The target is Immunity protein 35 from Streptosporangium.

Target sequence: MPPHFFHNGPSRDEIIRVAEALQGELALRNIPADVHEVIQGQALVSVYYGLVAHTNGRFIWWISPEPSRGGGLLRTYARSPARAAARLAIHHEVVQSRPLAELTELPHSRSPADLVVARHALRV

Starting nanobody, numbered sequentially rather than by an antibody scheme: EVQLVESGGGLVQPGRSLTLSCAASGFTLSGKFMGWYRQAPGKQRELVAAISTLYIPYADSVKGRFTISRDNAKNSIYLQMNSLRPEDTALYYCAALQSSFLPWYWGQGTQVTVSS

This is the structural model for those sequences.
């Protein structure tokens, strides 16, 4: 069989499928999450204030809720939804222990992904 | 107002089948994360199966035996349960996620009892 010479990246459906797999793996751990529309080749999976995962269909990543020693942002990467969900569950416990005001003050909480999460929280 | 109404539970012998139904009102199922959860006495509630746009997660204990499906025309989801075992005995709930920051919508539950 010839290889797929024109595969330039995952399709929209492939990206959504990875995001929904992450949502499902989190749900198996009793952690609800929202899947958002694909924007610029990425889907967003919002778990909690300040905890939003991104996927391009091949990798899943998010900003750690705990910054580096030098105050810089730490990225966490995972290659599978199951591994991502396991590590997100650990970070989910971390963010749940903090007041909401602290979570909205984190450097990564001002990203477009965090604004989507904030808007969903206010719709009630 | 959102309401989820389960039906189809009952007492069955091991190896038999049941179909659970969940009808939704005030809530359009298309594109939403919905699913079936179960809780046996003294145990933690667990996801059995869920359905979203492109992905259908199943608990490992039910893979190959249970099938979730959605009928948008009837605004309903279903759980086909084949090859039932005593450990499937539980109260089964239909659930819908509106947002991860809002309370889930839950039905009242339908009892499934698998016993000789």

All structures and binding outcomes here are computed from models of the interface, not measured.

## Mutant 1: Gln98Ile

Gln98Ile, in CDR3, reduces predicted binding relative to the start. The glutamine has no steady contact with the target, yet the mutant cannot be placed reliably, so the contacts don't explain the loss.

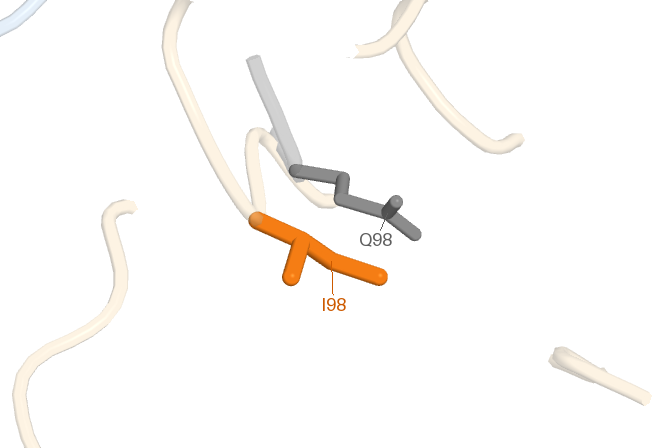
Gln98Ile, with the old side chain gray and the new one orange; target residues, blue in close-ups, are too distant to appear. Here and below, any dashes link polar atoms that lie close in one sampled model; some don't hold up in repeat predictions, and the text doesn't count them.

## Mutant 2: Ser52Glu

Computed binding goes down with Ser52Glu in CDR2. The serine sits against target Glu20 and hydrogen-bonds to it. The mutant has no dependable pose, but a longer, negative side chain would plausibly crowd and repel that glutamate.

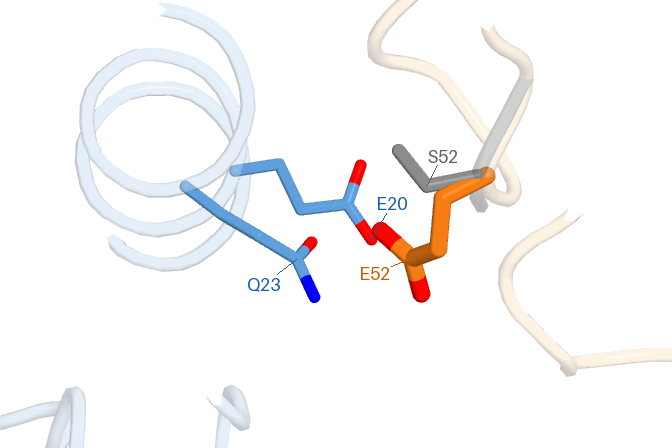
Ser52Glu laid onto the earlier pose, beside target Glu20 and Gln23.

## Mutant 3: Thr53Arg

Thr53Arg is expected to help, and it becomes the running best. This CDR2 position keeps its backbone hydrogen bond to target Glu20 and trades a side-chain bond to that residue for a salt bridge with target Asp13. A long, positive side chain seems to suit this acidic part of the helix.

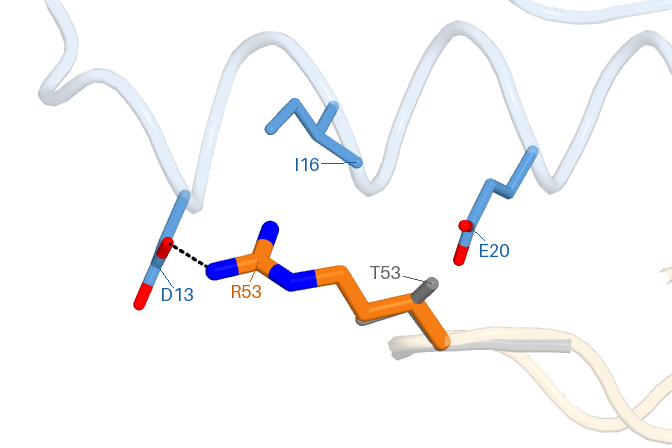
Thr53Arg with target Asp13, Ile16 and Glu20.

## Mutant 4: Phe101Arg

With Phe101Arg in CDR3, computed binding goes up sharply, and the substitution is carried forward. Phenylalanine rests against target Tyr48, Tyr49, Val117, His120 and Ala121. Arginine keeps both tyrosine contacts, touches target Ala113, hydrogen-bonds to target Ser46 and the Tyr48 backbone, and forms a salt bridge with target Asp114.

The gain probably comes from combining a stem that packs with a tip that finds polar partners. Nearby, binder Ser99 and Leu102 pick up target Val116, and Leu102 also reaches target His120.

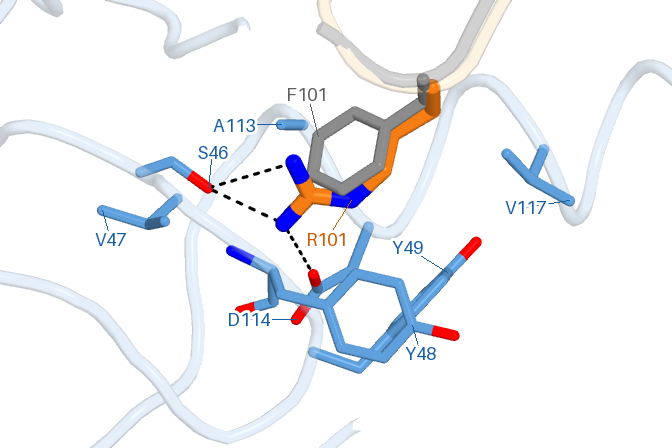
Phe101Arg among target Ser46, Tyr48, Tyr49, Ala113 and Asp114.

## Mutant 5: Phe33Tyr + Ser52Thr + Tyr55Trp + Ser99Asp

Predicted binding is greatly reduced by Phe33Tyr + Ser52Thr + Tyr55Trp + Ser99Asp. In the running best, binder Phe33, Ser52 and Tyr55 lie along the target helix from Glu20 to Ala27, while Ser99 touches target Val116. No reliable pose emerges for the mutant. Extra bulk against the helix or a charge beside the valine could be responsible, but the four effects can't be separated.

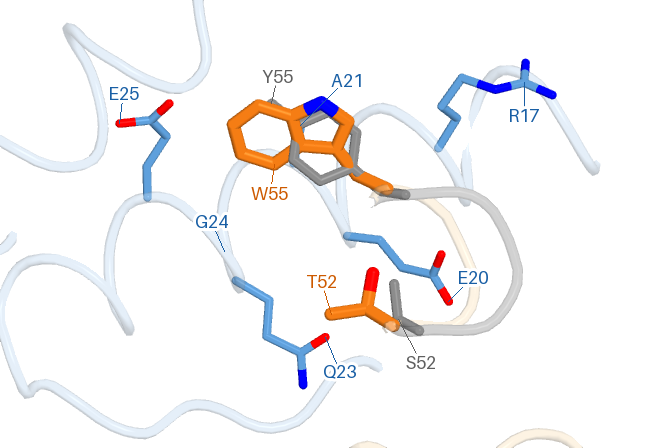
Tyr55Trp and Ser52Thr laid onto the earlier pose, near target Glu20, Ala21 and Gly24.

## Mutant 6: Ser52Ala + Pro57Leu + Leu97Ile + Pro103Ala

Ser52Ala + Pro57Leu + Leu97Ile + Pro103Ala improves predicted binding, and all four join the running best. Ala52 stays against target Glu20 without the hydrogen bond, and Leu57 covers target Leu28 as well as Gly24. Ile97 settles onto target Pro32 and Ala33, which leucine only grazes, while Ala103 just brushes Pro32.

The pose also shifts. Binder Tyr37 gains a hydrogen bond to the backbone of target Ala27, and binder Leu102 meets target Ser46, while binder Ser99 and Ser100 lose packing. A closer nonpolar fit is a reasonable explanation, though no single substitution can take the credit.

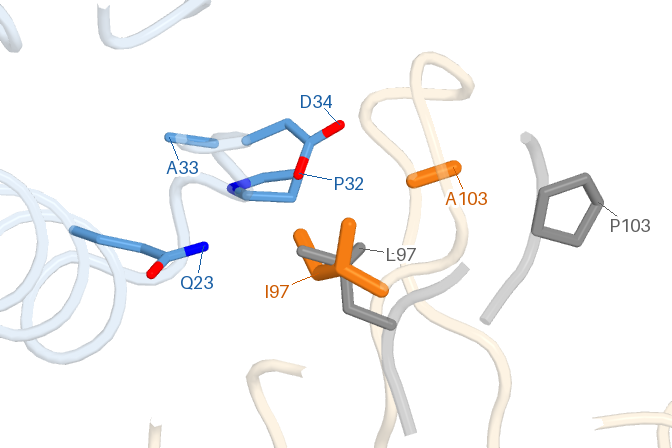
Leu97Ile and Pro103Ala with target Gln23, Pro32, Ala33 and Asp34.

## Mutant 7: Leu57Arg

Leu57Arg leaves predicted binding about the same, so leucine stays. Arginine still lies over target Gly24 and Leu28 and adds a salt bridge with target Glu25. The cost of pulling water away from the charges may cancel that benefit.

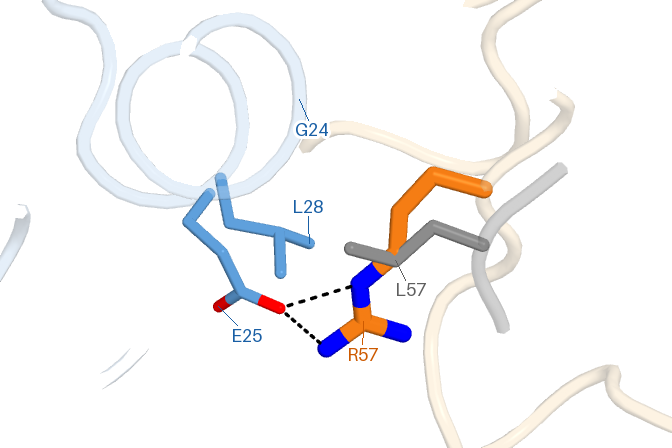
Leu57Arg beside target Gly24, Glu25 and Leu28.

## Mutant 8: Tyr55Phe + Leu57Trp + Ser100Asn + Leu102Met

Together, Tyr55Phe + Leu57Trp + Ser100Asn + Leu102Met are expected to hurt. Phe55 keeps the tyrosine's contacts, and Asn100 adds a hydrogen bond to target His120. However, Trp57 loses target Gly24, and Met102 exchanges target Ala33 for Tyr49. Either leucine replacement might fit less well, but neither is tested alone.

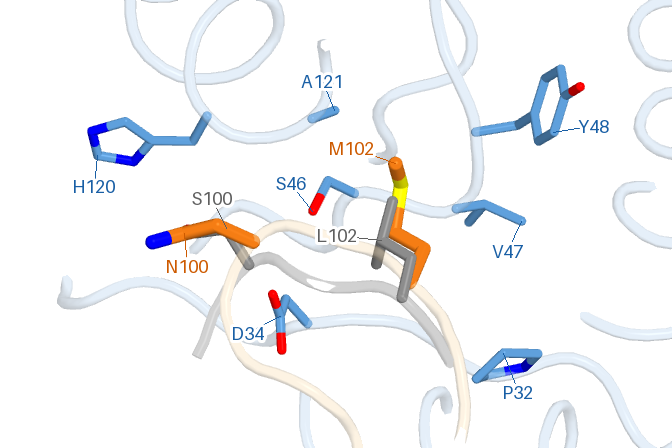
Leu102Met and Ser100Asn with target Asp34, Ser46, Val47, Tyr48 and His120.

## Mutant 9: Trp104Leu

Computed binding holds roughly steady with Trp104Leu in CDR3, which is not kept. Tryptophan spans target Ala27 and Pro32, whereas leucine reaches only Pro32. The hydrogen bond from binder Tyr37 and some neighboring packing disappear, while binder Leu57 gains target Glu25. The large ring appears dispensable.

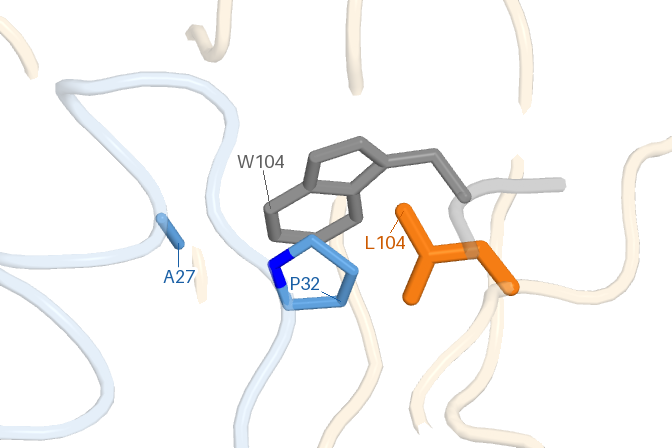
Trp104Leu with target Ala27 and Pro32.

## Mutant 10: Ile97Val

Predicted binding is essentially unchanged by Ile97Val, and the running best keeps isoleucine. One carbon smaller, valine holds on to target Pro32 but lets go of Ala33, suggesting that this second contact matters little.

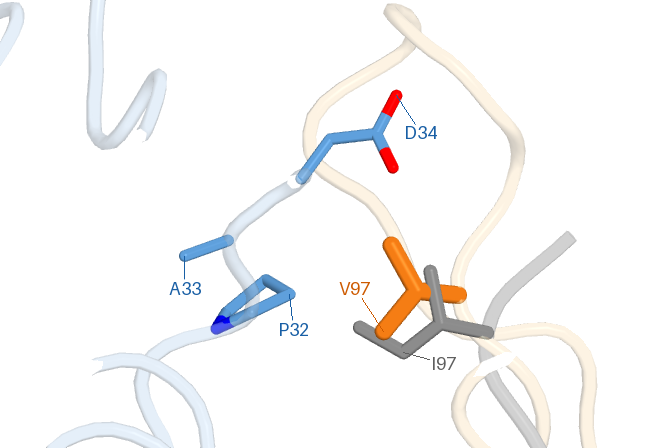
Ile97Val near target Pro32, Ala33 and Asp34.

## Mutant 11: Phe33His

Phe33His, in CDR1, sends computed binding down. Phenylalanine covers target Gln23, Gly24 and Ala27, while histidine contacts only Gln23, with a new hydrogen bond. That bond apparently can't replace a nonpolar ring lying across the helix's small residues.

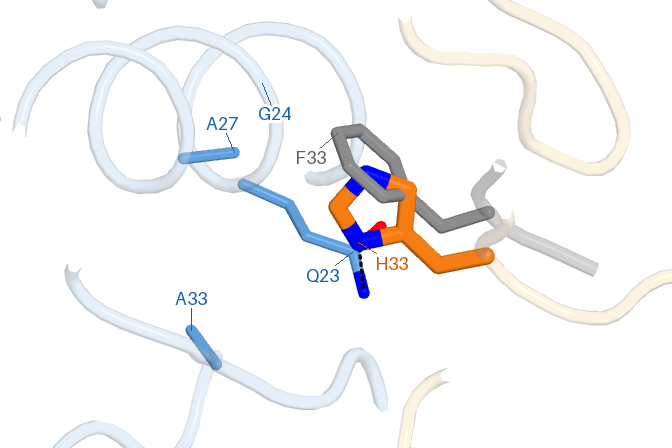
Phe33His with target Gln23, Gly24, Ala27 and Ala33.

## Mutant 12: Trp104Ile

Trp104Ile is expected to hurt badly. Like leucine here, isoleucine touches only target Pro32, and the bond from binder Tyr37 is lost. This time binder Ile97 also leaves target Ala33, and binder Leu102 leaves target Ser46. Since leucine is tolerated, branching next to the backbone may be disturbing CDR3, though the contacts hardly explain so large a drop.

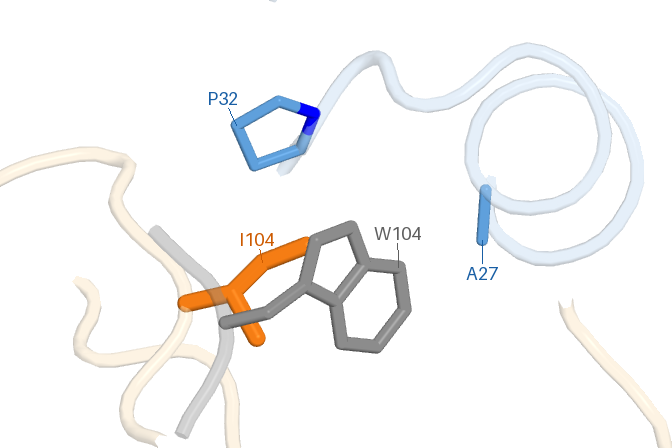
Trp104Ile with target Ala27 and Pro32.

## Mutant 13: Tyr55Lys

Predicted binding is reduced with Tyr55Lys. Lysine preserves the backbone hydrogen bond to target Glu20 and the packing against Glu20 and Ala21, but it also meets target Arg17. Like charges in proximity, or the loss of a flat ring against the helix, could account for the decline.

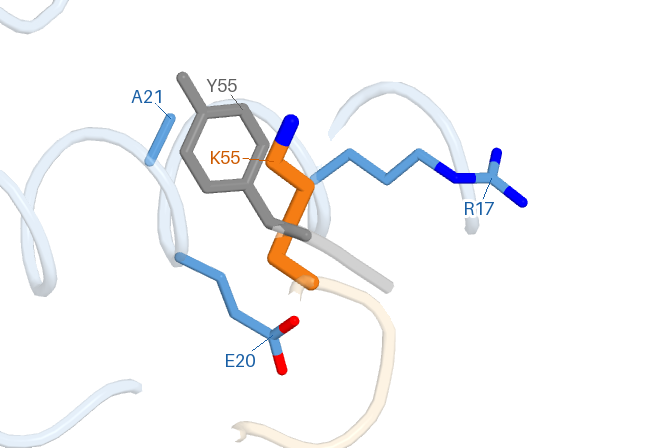
Tyr55Lys beside target Arg17, Glu20 and Ala21.

## Mutant 14: Leu54Tyr + Ile97Leu + Ser100Pro + Trp104Phe

Leu54Tyr + Ile97Leu + Ser100Pro + Trp104Phe makes little difference to computed binding and is not carried forward. Tyr54 adds a hydrogen bond to target Asp13, and Leu97 contacts target Asp34 instead of Pro32 and Ala33. Pro100, which has no backbone NH, loses the bond to Asp34 and touches target Val116. Phe104 retains only target Pro32. Gains and losses may balance, or each may be small.

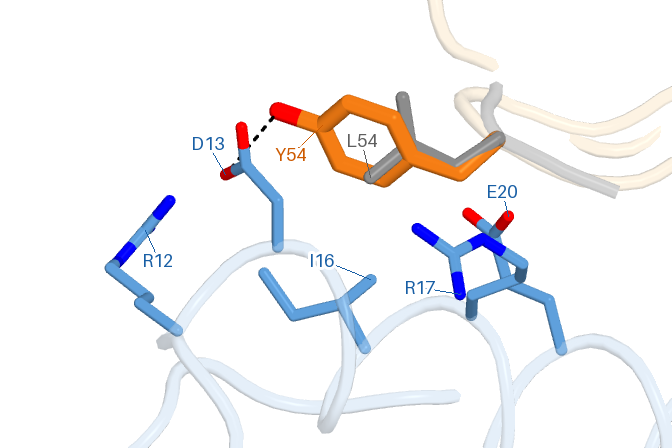
Leu54Tyr with target Arg12, Asp13, Ile16, Arg17 and Glu20.

## Mutant 15: Ala52Gly + Ile97Leu + Leu102Lys + Ala103Leu

Computed binding goes down steeply with Ala52Gly + Ile97Leu + Leu102Lys + Ala103Leu. Gly52 and Leu97 only skim the target, Leu103 makes no lasting contact, and binder Trp104 loses target Pro32. Lys102 gains a salt bridge with target Asp34 and a hydrogen bond to target Ser46, but gives up target Ala33 and Tyr48. The combined loss of packing probably outweighs the new polar contacts.

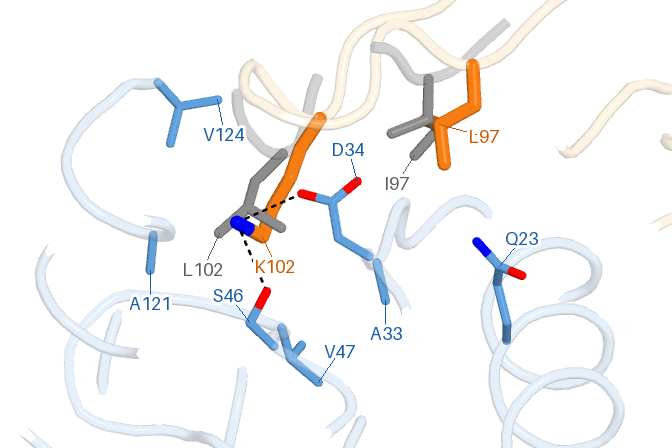
Leu102Lys and Ile97Leu near target Ala33, Asp34, Ser46 and Val47.

## Mutant 16: Leu54Tyr

On its own, Leu54Tyr leaves predicted binding about level, so it is not adopted. Tyrosine keeps leucine's contacts with target Asp13, Ile16 and Arg17 and the backbone bond to target Glu20. An extra hydrogen bond to Asp13 and packing against Glu20 bring no evident benefit.

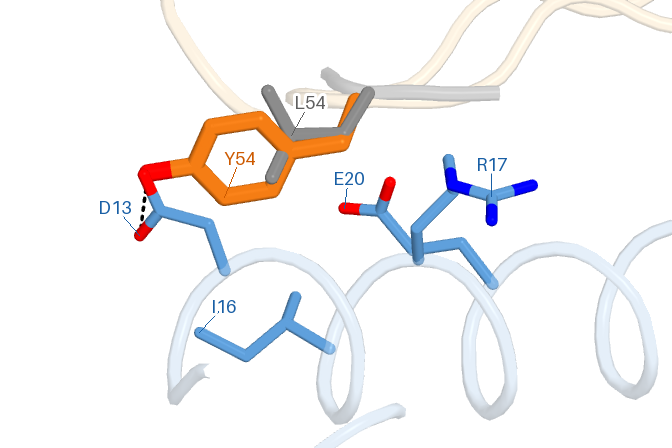
Leu54Tyr beside target Asp13, Ile16, Arg17 and Glu20.

## Mutant 17: Leu54Thr

Leu54Thr lowers computed binding. Threonine adds a side-chain hydrogen bond to target Glu20 and still touches target Arg17, but no longer reaches target Asp13 or Ile16. Leucine and tyrosine both cover those residues, so reach along the helix seems to matter more than another hydrogen bond.

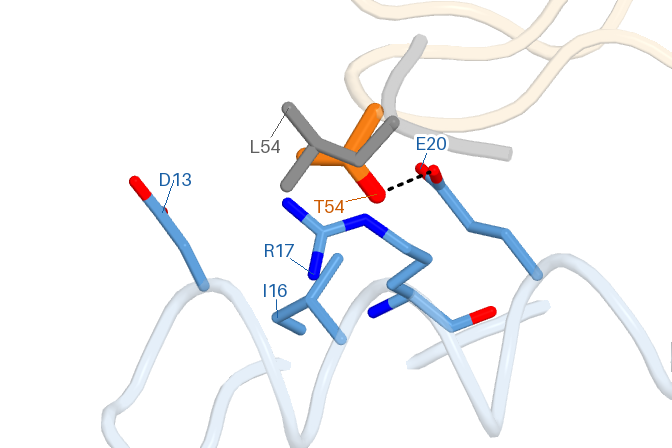
Leu54Thr with target Asp13, Ile16, Arg17 and Glu20.

## What this target wants

The best design overall is mutant 6, with predicted binding far above the start. It carries Ser52Ala + Thr53Arg + Pro57Leu + Leu97Ile + Phe101Arg + Pro103Ala, and its interface is modeled with confidence.

Final sequence: EVQLVESGGGLVQPGRSLTLSCAASGFTLSGKFMGWYRQAPGKQRELVAAIARLYILYADSVKGRFTISRDNAKNSIYLQMNSLRPEDTALYYCAAIQSSRLAWYWGQGTQVTVSS

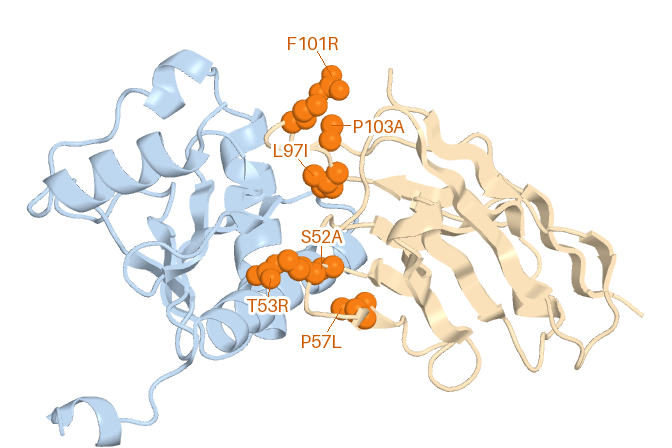
The final complex, with the target pale blue, the binder pale orange and side chains that differ from the start as orange spheres.

Along the target helix, the predictions favor backbone hydrogen bonds from binder positions 53 to 55 to target Glu20, surrounded by close packing. On the binder, that means a small residue at 52, leucine or tyrosine at 54, an aromatic ring at 55, phenylalanine at 33, and leucine or arginine at 57. The framework contributes too: Tyr37 and Leu47 meet target Ala27, and the Arg45 backbone bonds to target Asn30.

In CDR3, the predictions favor isoleucine or valine at 97 and tryptophan or leucine at 104, both over target Pro32. Binder Leu102 lies on the target strand from Ser46 to Tyr48, and the backbone of binder Ser100 bonds to target Asp34.

Arginines at binder positions 53 and 101 each improve predicted binding when introduced, but their salt bridges are not seen in the final model. There, Arg53 sits near the like charge of target Arg12, and Arg101 is not among the steady contacts, so their final roles are uncertain.

The predictions argue against binder glutamate at 52, lysine at 55, and isoleucine at 98 or 104. They also disfavor giving up packing for a hydrogen bond, as Phe33His and Leu54Thr do.